Q: The target is a four helix bundle protein from Gemmatimonadaceae.

Target sequence: MTHNPLSLKVVQRAFALSVDVHRMADQAQDAMARLSPGMRNQLLRAVNSIALNLAEGAGHASPAKTAAFCNTAIGSCNEVELQLRLARALNIVSADADLLIEDVIEVRKMTFGFRKHVLVKPERP

Starting nanobody: QLQLVESGGGLVQAGGSMRLSCAASRNIADMQMGWHRQAPGKQRELVAKILGETIRYADSVKGRFTISRDNTKNTVYLQMNSLKVEDTAVYYCAALDVFLLEYYWGQGTQVTVSS

The predicted pose of the binder on its target:
């Protein structure tokens, strides 16, 4: 059995974030479609990318490849945060979306920490 | 399968307190647990959630409600203080099992806050 990516706390948090964002997007789907067509699909793709890239990175033995997947996940976190803030500014979603912004900021911080850990940890054959 | 059973709801005067419980049929220590509520004619909304040490509250309840869990009893609580009429809703317990990728809901418990 290789590394189980769901045992990593950052992957678990990213998955939970994806579920919570999906639920919010479902509640707001009519407003999103009316006020910002395409936002729902773009947001959901970006948030799912966080967990998927972290899971794939966790499966590599190479620190450089793991760090590259972390970098992609960080970019997706930035996209999710911006889209959530835009949805708030457009009144597409309520102030409760601010909880999801807090969550994605935490996941991004955890992803930075994971990348740092991988880059400073020596690889042993 | 996970079963969630809420209890503790009922009628309470505004300004009062109430504690909801959500009993789970198996271990919940590694799950995201949450409380949601649905007032008549409104969409179900998040009230509070807990995953590990991270706790989040909706702005409308922050400072008044406290979510907690007792993993030895597989139970999640929602302590509701300084209740307002607008807190009247059916309250639902939710669990997200991040290992099995499954989401579960309880049947809900009615909370009615009278003036």
């Amino acid at each position: 059995m290789t590394h189980n990516p769901l045992s990593l706390k950052v992957v678990q948090r990213a998955f939970a974030l994806s579920v919570d964002v999906h639920r919010m997007a479902d509640q707001a789907q009519d407003a999103m479609a009316r006020l910002s067509p395409g936002m729902r699909n773009q947001l959901l793709r970006a948030v799912n990318s966080i967990a998927l890239n972290l899971a794939e990175g966790a499966g590599h033995a190479s620190p450089a490849k793991t760090a590259a997947f972390c970098n992609t996940a960080i970019g997706s976190c930035n996209e999710v945060e911006l889209q959530l803030r835009l949805a708030r500014a457009l009144n597409i979603v309520s102030a409760d979306a601010d909880l999801l912004i807090e969550d994605v900021i935490e996941v991004r911080k955890m992803t930075f920490g994971f990348r740092k850990h991988v880059l400073v940890k020596p690889e042993r054959p | 399968q996970l079963q969630l059973v809420e209890s503790g709801g009922g009628l309470v005067q505004a300004g009062g307190s109430m504690r909801l419980s959500c009993a789970a049929s198996r271990n919940i220590a590694d799950m995201q647990m949450g409380w949601h509520r649905q007032a008549p004619g409104k969409q179900r909304e998040l009230v509070a959630k807990i995953l590990g040490e991270t706790i989040r509250y909706a702005d409308s309840v922050k400072g008044r409600f406290t979510i907690s869990r007792d993993n030895t009893k597989n139970t999640v609580y929602l302590q509701m203080n300084s209740l307002k009429v607008e807190d009247t809703a059916v309250y639902y317990c939710a669990a997200l099992d991040v290992f099995l990728l499954e989401y579960y809901w309880g049947q809900g418990t009615q909370v009615t806050v009278s003036s």

A: Every effect on binding here is a computed judgment of a predicted structure, and neither is measured.

Q: What does L101S do?

A: The mutant is more likely to bind, by the model, and becomes the incumbent. The starting nanobody has no reliable placement, whereas this one settles with Ser101, in CDR3, just grazing target Phe15. Leucine may be too bulky there, though there are no earlier contacts to compare.

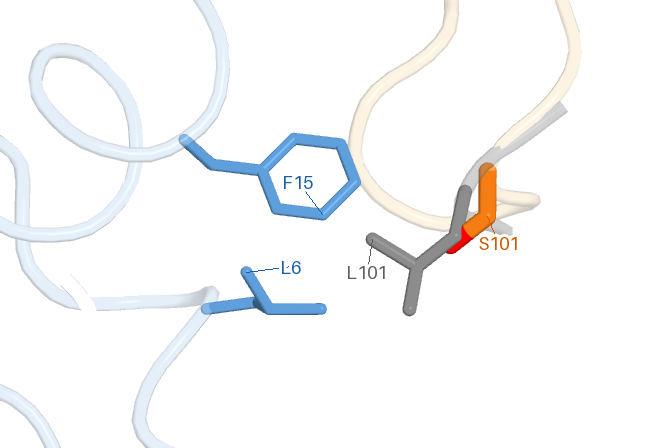
L101S beside target Leu6 and Phe15, with the old side chain gray, the new one orange and target residues blue. Only one of the repeated predictions is pictured each time, with dashes for its possible hydrogen bonds; some don't hold up in repeat predictions, and the text doesn't count them.

Q: What about V98L+S101A?

A: The predicted chance of binding is about the same, so neither edit is kept. In CDR3, Val98 rests against target Leu6, Gln12 and Phe15, while Leu98 trades Leu6 for Ala16. Binder Ala101 sits more snugly on Phe15, and the backbone of binder Leu46 gains a hydrogen bond to target Asp96, all without clear benefit.

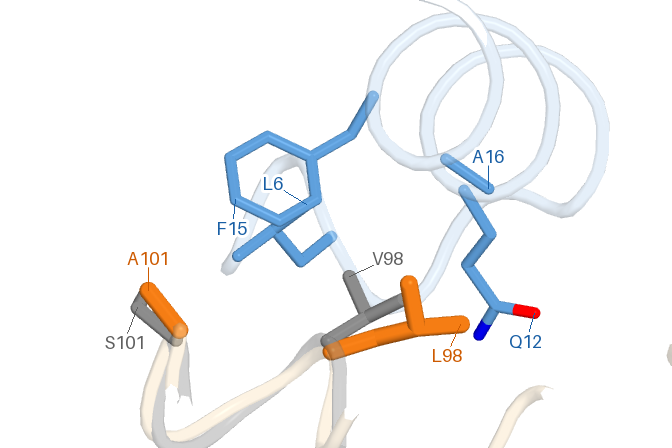
V98L+S101A with target Leu6, Gln12, Phe15 and Ala16.

Q: And Q32H+Y103Q?

A: Binding becomes far less likely, by the model. In the incumbent, Gln32 of CDR1 hydrogen-bonds to target Asp20, and Tyr103 of CDR3 lies against target Val19 and Arg23. The mutant cannot be placed reliably, and either edit could be responsible.

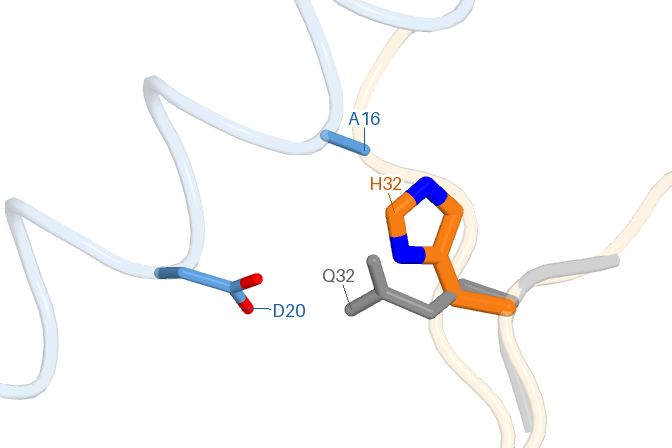
Q32H overlaid on the earlier pose, near target Ala16 and Asp20.

Q: How does L51D+G52E fare?

A: The model makes it far less likely to bind. In CDR2, Leu51 leans on target Arg13 and makes a backbone hydrogen bond to it, while Gly52 only brushes it. Acids might seem natural partners for arginine, yet no dependable pose emerges. Losing leucine's nonpolar surface or glycine's backbone freedom may outweigh any attraction.

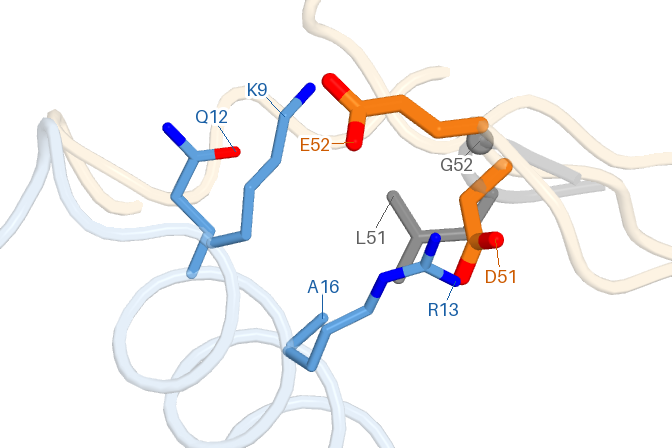
L51D+G52E overlaid on the earlier pose, near target Lys9, Gln12, Arg13 and Ala16.

Q: What happens with R56N+F99Q?

A: The modelled likelihood of binding hardly moves, and the incumbent stays. In CDR2, Arg56 forms salt bridges with target Asp103 and Glu106, touches Leu99 and Glu102, and hydrogen-bonds to the Glu102 backbone. Asn56 keeps only Leu99.

In CDR3, Phe99 rests on target Leu6 and Ser7, while Gln99 stays on Leu6 and hydrogen-bonds to its backbone and to Asn4. Binder Lys49 also gains contact with target Leu99 and Asp103, and binder Asp59 with target Asp98. Gains and losses may cancel.

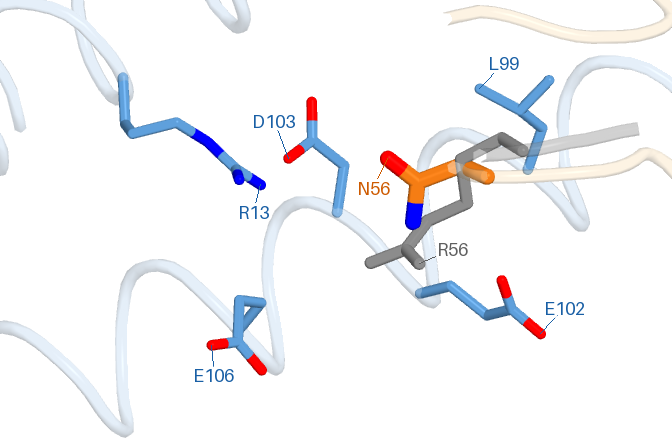
R56N with target Arg13, Leu99, Glu102, Asp103 and Glu106.

Q: What does S101D do?

A: This mutant is far less likely to bind, by the model. Binder Ser101 only skims target Phe15, but with aspartate there, the complex has no convincing arrangement. Since alanine is tolerated alongside V98L and leucine fares worse than serine, the position seems to suit something small and uncharged.

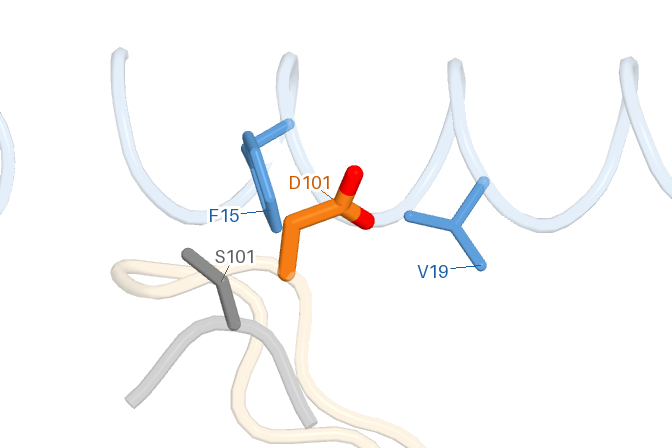
S101D overlaid on the earlier pose, near target Phe15 and Val19.

Q: And R56L?

A: By the model, it is far more likely to bind, making it the new incumbent. Binder Leu56 gives up arginine's salt bridges and hydrogen bond and nestles against target Leu99, Glu102 and Asp103. Binder Gln43, Glu45 and Lys49 gain contacts with target Gln27, Asp96 and Leu99, respectively. Although this patch is acidic, a close fit against Leu99 and the carbon portions of its neighbors apparently matters more than opposite charge.

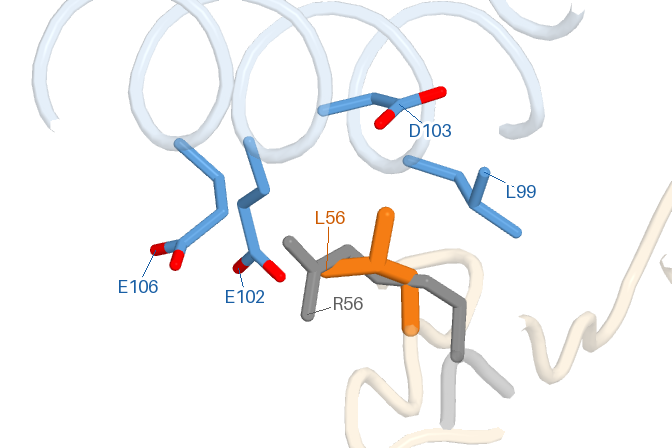
R56L with target Leu99, Glu102, Asp103 and Glu106.

Q: What comes of K49H?

A: Predicted binding becomes far less likely. Lys49, in CDR2, forms salt bridges with both target Asp20 and Asp103 and lies along Leu99. Histidine is shorter and mostly neutral, so it probably cannot link the two acids, and the mutant's placement is uncertain.

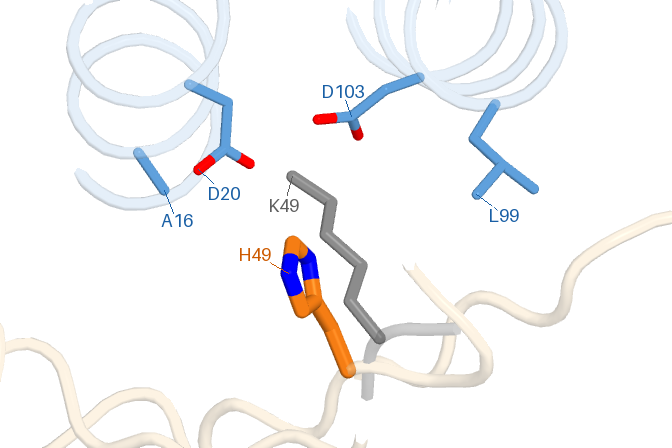
K49H with target Ala16, Asp20, Leu99 and Asp103.

Q: How about L56V+L96F?

A: The pair leaves the nanobody far less likely to bind, by the model, with no settled pose. Valine may fall short of target Leu99, Glu102 and Asp103, which binder Leu56 reaches. Phenylalanine may crowd target Ala16 and Val19, where Leu96 of CDR3 fits. The two effects cannot be separated.

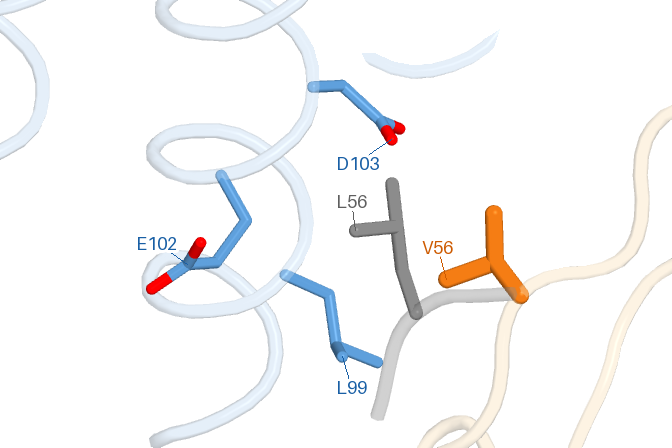
L56V with target Leu99, Glu102 and Asp103.

Q: What does Y103D do?

A: The computed chance of binding drops sharply. Binder Tyr103 offers a broad ring to target Val19 and Arg23. Aspartate could in principle pair with the arginine, but no reliable pose forms, suggesting that covering this surface counts for more.

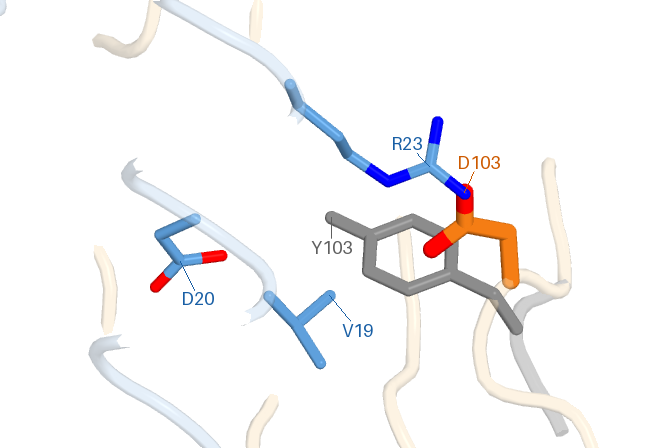
Y103D overlaid on the earlier pose, near target Val19, Asp20 and Arg23.

Q: And D30T+L51F?

A: This one is more likely to bind, by the model, and both edits join the incumbent. Binder Leu51 touches only target Arg13, whereas Phe51 spreads across Gln12, Arg13 and Ala16. Binder Phe99 loses its contact with target Ser7. Neither Asp30 nor Thr30, in CDR1, touches the target consistently, so the larger ring is the likelier cause, although it is not tested alone.

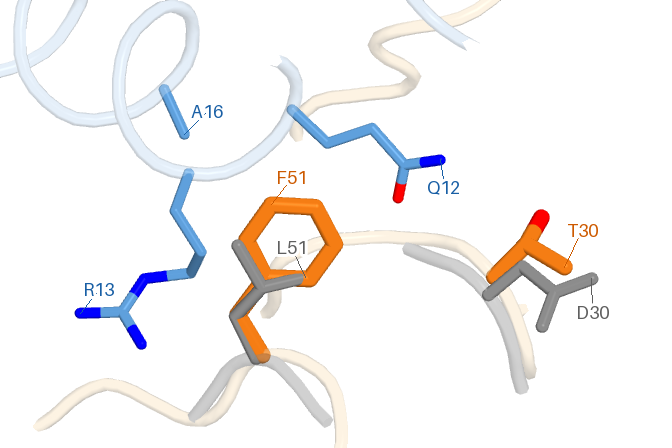
D30T+L51F with target Gln12, Arg13 and Ala16.

Q: What is the effect of L56Y?

A: The model rates binding far less likely. Binder Leu56 fits against target Leu99, Glu102 and Asp103, while the tyrosine mutant finds no firm placement. Its long, rigid side chain may be too large for that space.

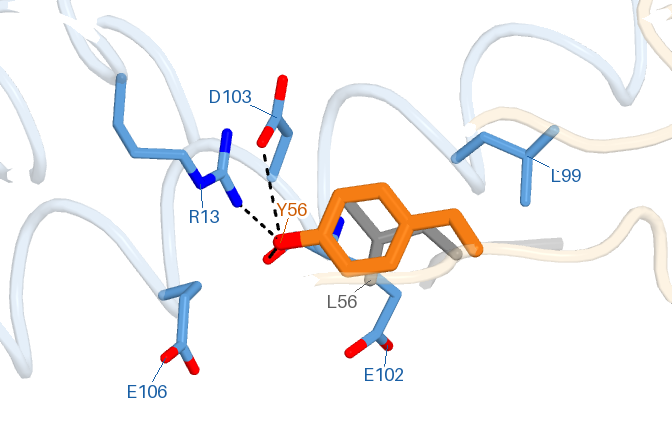
L56Y with target Arg13, Leu99, Glu102, Asp103 and Glu106.

Q: How does F51L+L56R turn out?

A: It is far less likely to bind, by the model. Binder Leu51 keeps target Arg13 but loses Gln12 and Ala16. Binder Arg56 forms salt bridges with target Glu102, Asp103 and Glu106, and binder Thr54 gains a hydrogen bond to Glu106. However, the contacts that binder Gln43, Glu45 and Lys49 gained with R56L disappear. The added polar bonds seem a poor exchange for close packing.

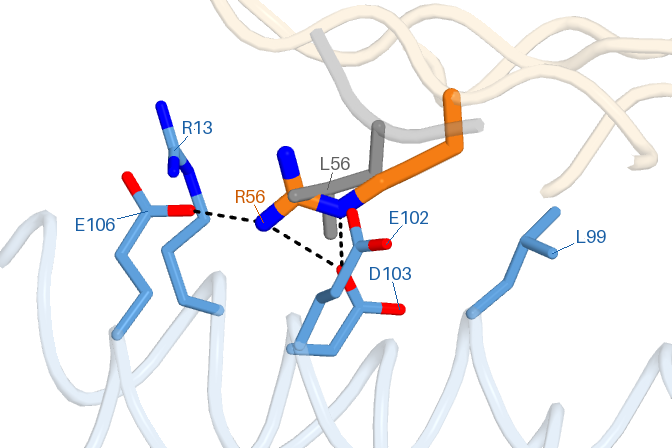
L56R with target Arg13, Leu99, Glu102, Asp103 and Glu106.

Q: What about K49N+V98Q?

A: The predicted likelihood of binding falls steeply, and the pose becomes uncertain. Asparagine lacks the charge and reach that binder Lys49 brings to target Asp20 and Asp103. Glutamine puts a polar group where binder Val98 meets target Gln12 and Phe15. Either change could explain the result.

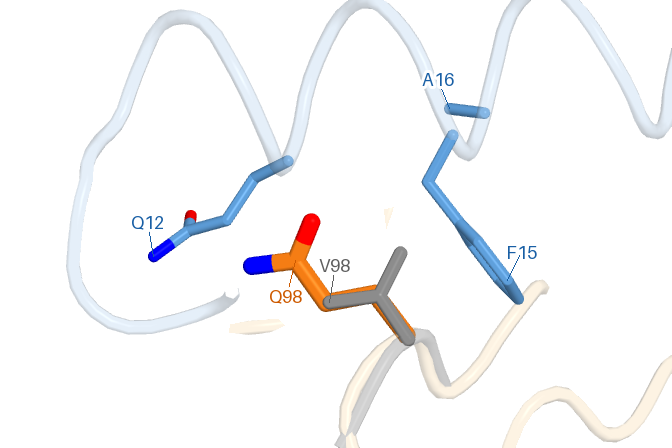
V98Q overlaid on the earlier pose, near target Gln12, Phe15 and Ala16.

Q: And Y103S?

A: Binding is far less likely, by the model, which cannot position the mutant reliably. Serine keeps a hydroxyl but lacks the ring that binder Tyr103 lays on target Val19 and Arg23. Together with Y103D, this points to the ring as the useful part.

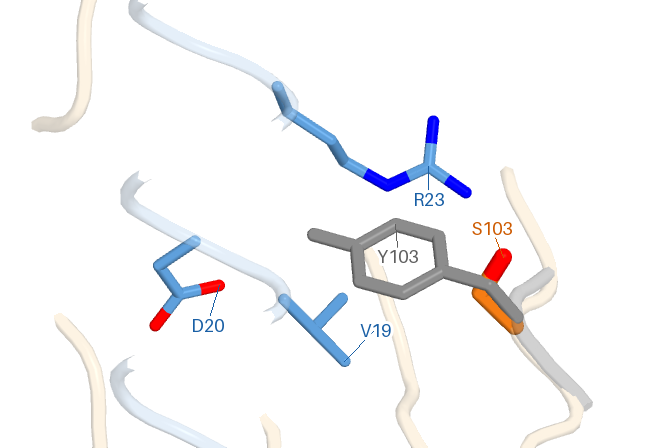
Y103S overlaid on the earlier pose, near target Val19, Asp20 and Arg23.

Q: What does K49H+L56I do?

A: The mutant comes out far less likely to bind in the prediction, with no trustworthy pose. Histidine presumably forfeits the salt bridges from binder Lys49 to target Asp20 and Asp103. Because K49H alone causes a large drop, this says little about how isoleucine fits against target Leu99, Glu102 and Asp103.

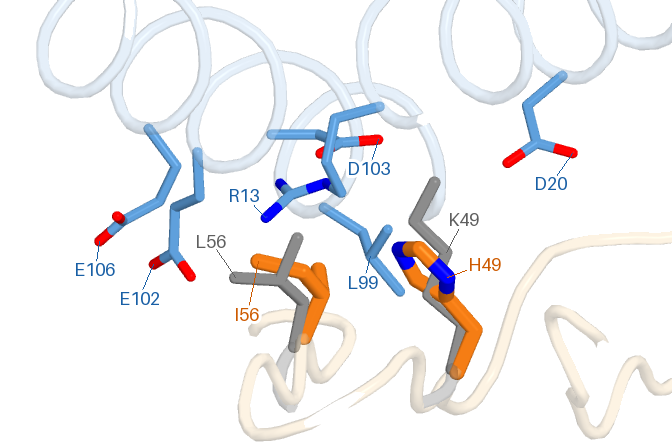
K49H+L56I with target Arg13, Asp20, Leu99, Glu102, Asp103 and Glu106.

Q: Which design is best overall?

A: The incumbent carrying D30T+L51F+R56L+L101S, which has a confidently predicted interface and is far more likely to bind than the start, by the model.

Final sequence: QLQLVESGGGLVQAGGSMRLSCAASRNIATMQMGWHRQAPGKQRELVAKIFGETILYADSVKGRFTISRDNTKNTVYLQMNSLKVEDTAVYYCAALDVFLSEYYWGQGTQVTVSS

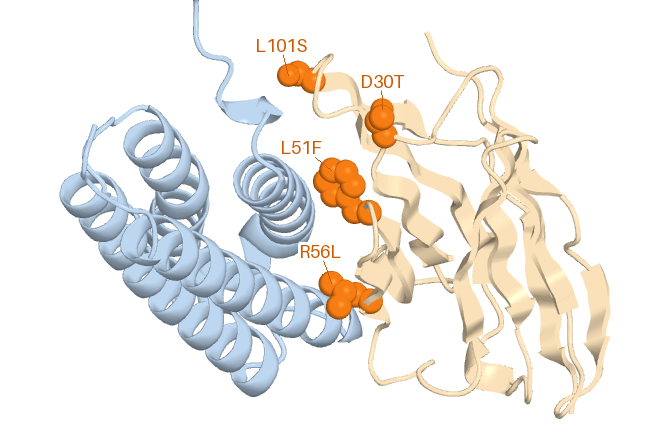
The final complex, with the target pale blue, the binder pale orange and side chains that differ from the start as orange spheres.

Q: What does this target want from a binder?

A: The predictions favor close packing along its helices around one well-placed positive charge, binder Lys49, which links target Asp20 and Asp103. At binder position 56 they prefer leucine to arginine or tyrosine, despite the surrounding acids. They favor aromatic Tyr103 on target Val19 and Arg23, and probably Phe51 across target Gln12, Arg13 and Ala16. Binder position 101, beside target Phe15, appears best kept small and neutral.

The modelled interface also uses binder Gln32 to hydrogen-bond to target Asp20, and nonpolar Leu96 and Val98 to cover the target helix from Gln12 to Val19, though these positions are only edited alongside others. The predictions argue against replacing binder Lys49, removing the ring of Tyr103, or putting acids at position 101, at 103, or at 51 and 52 together.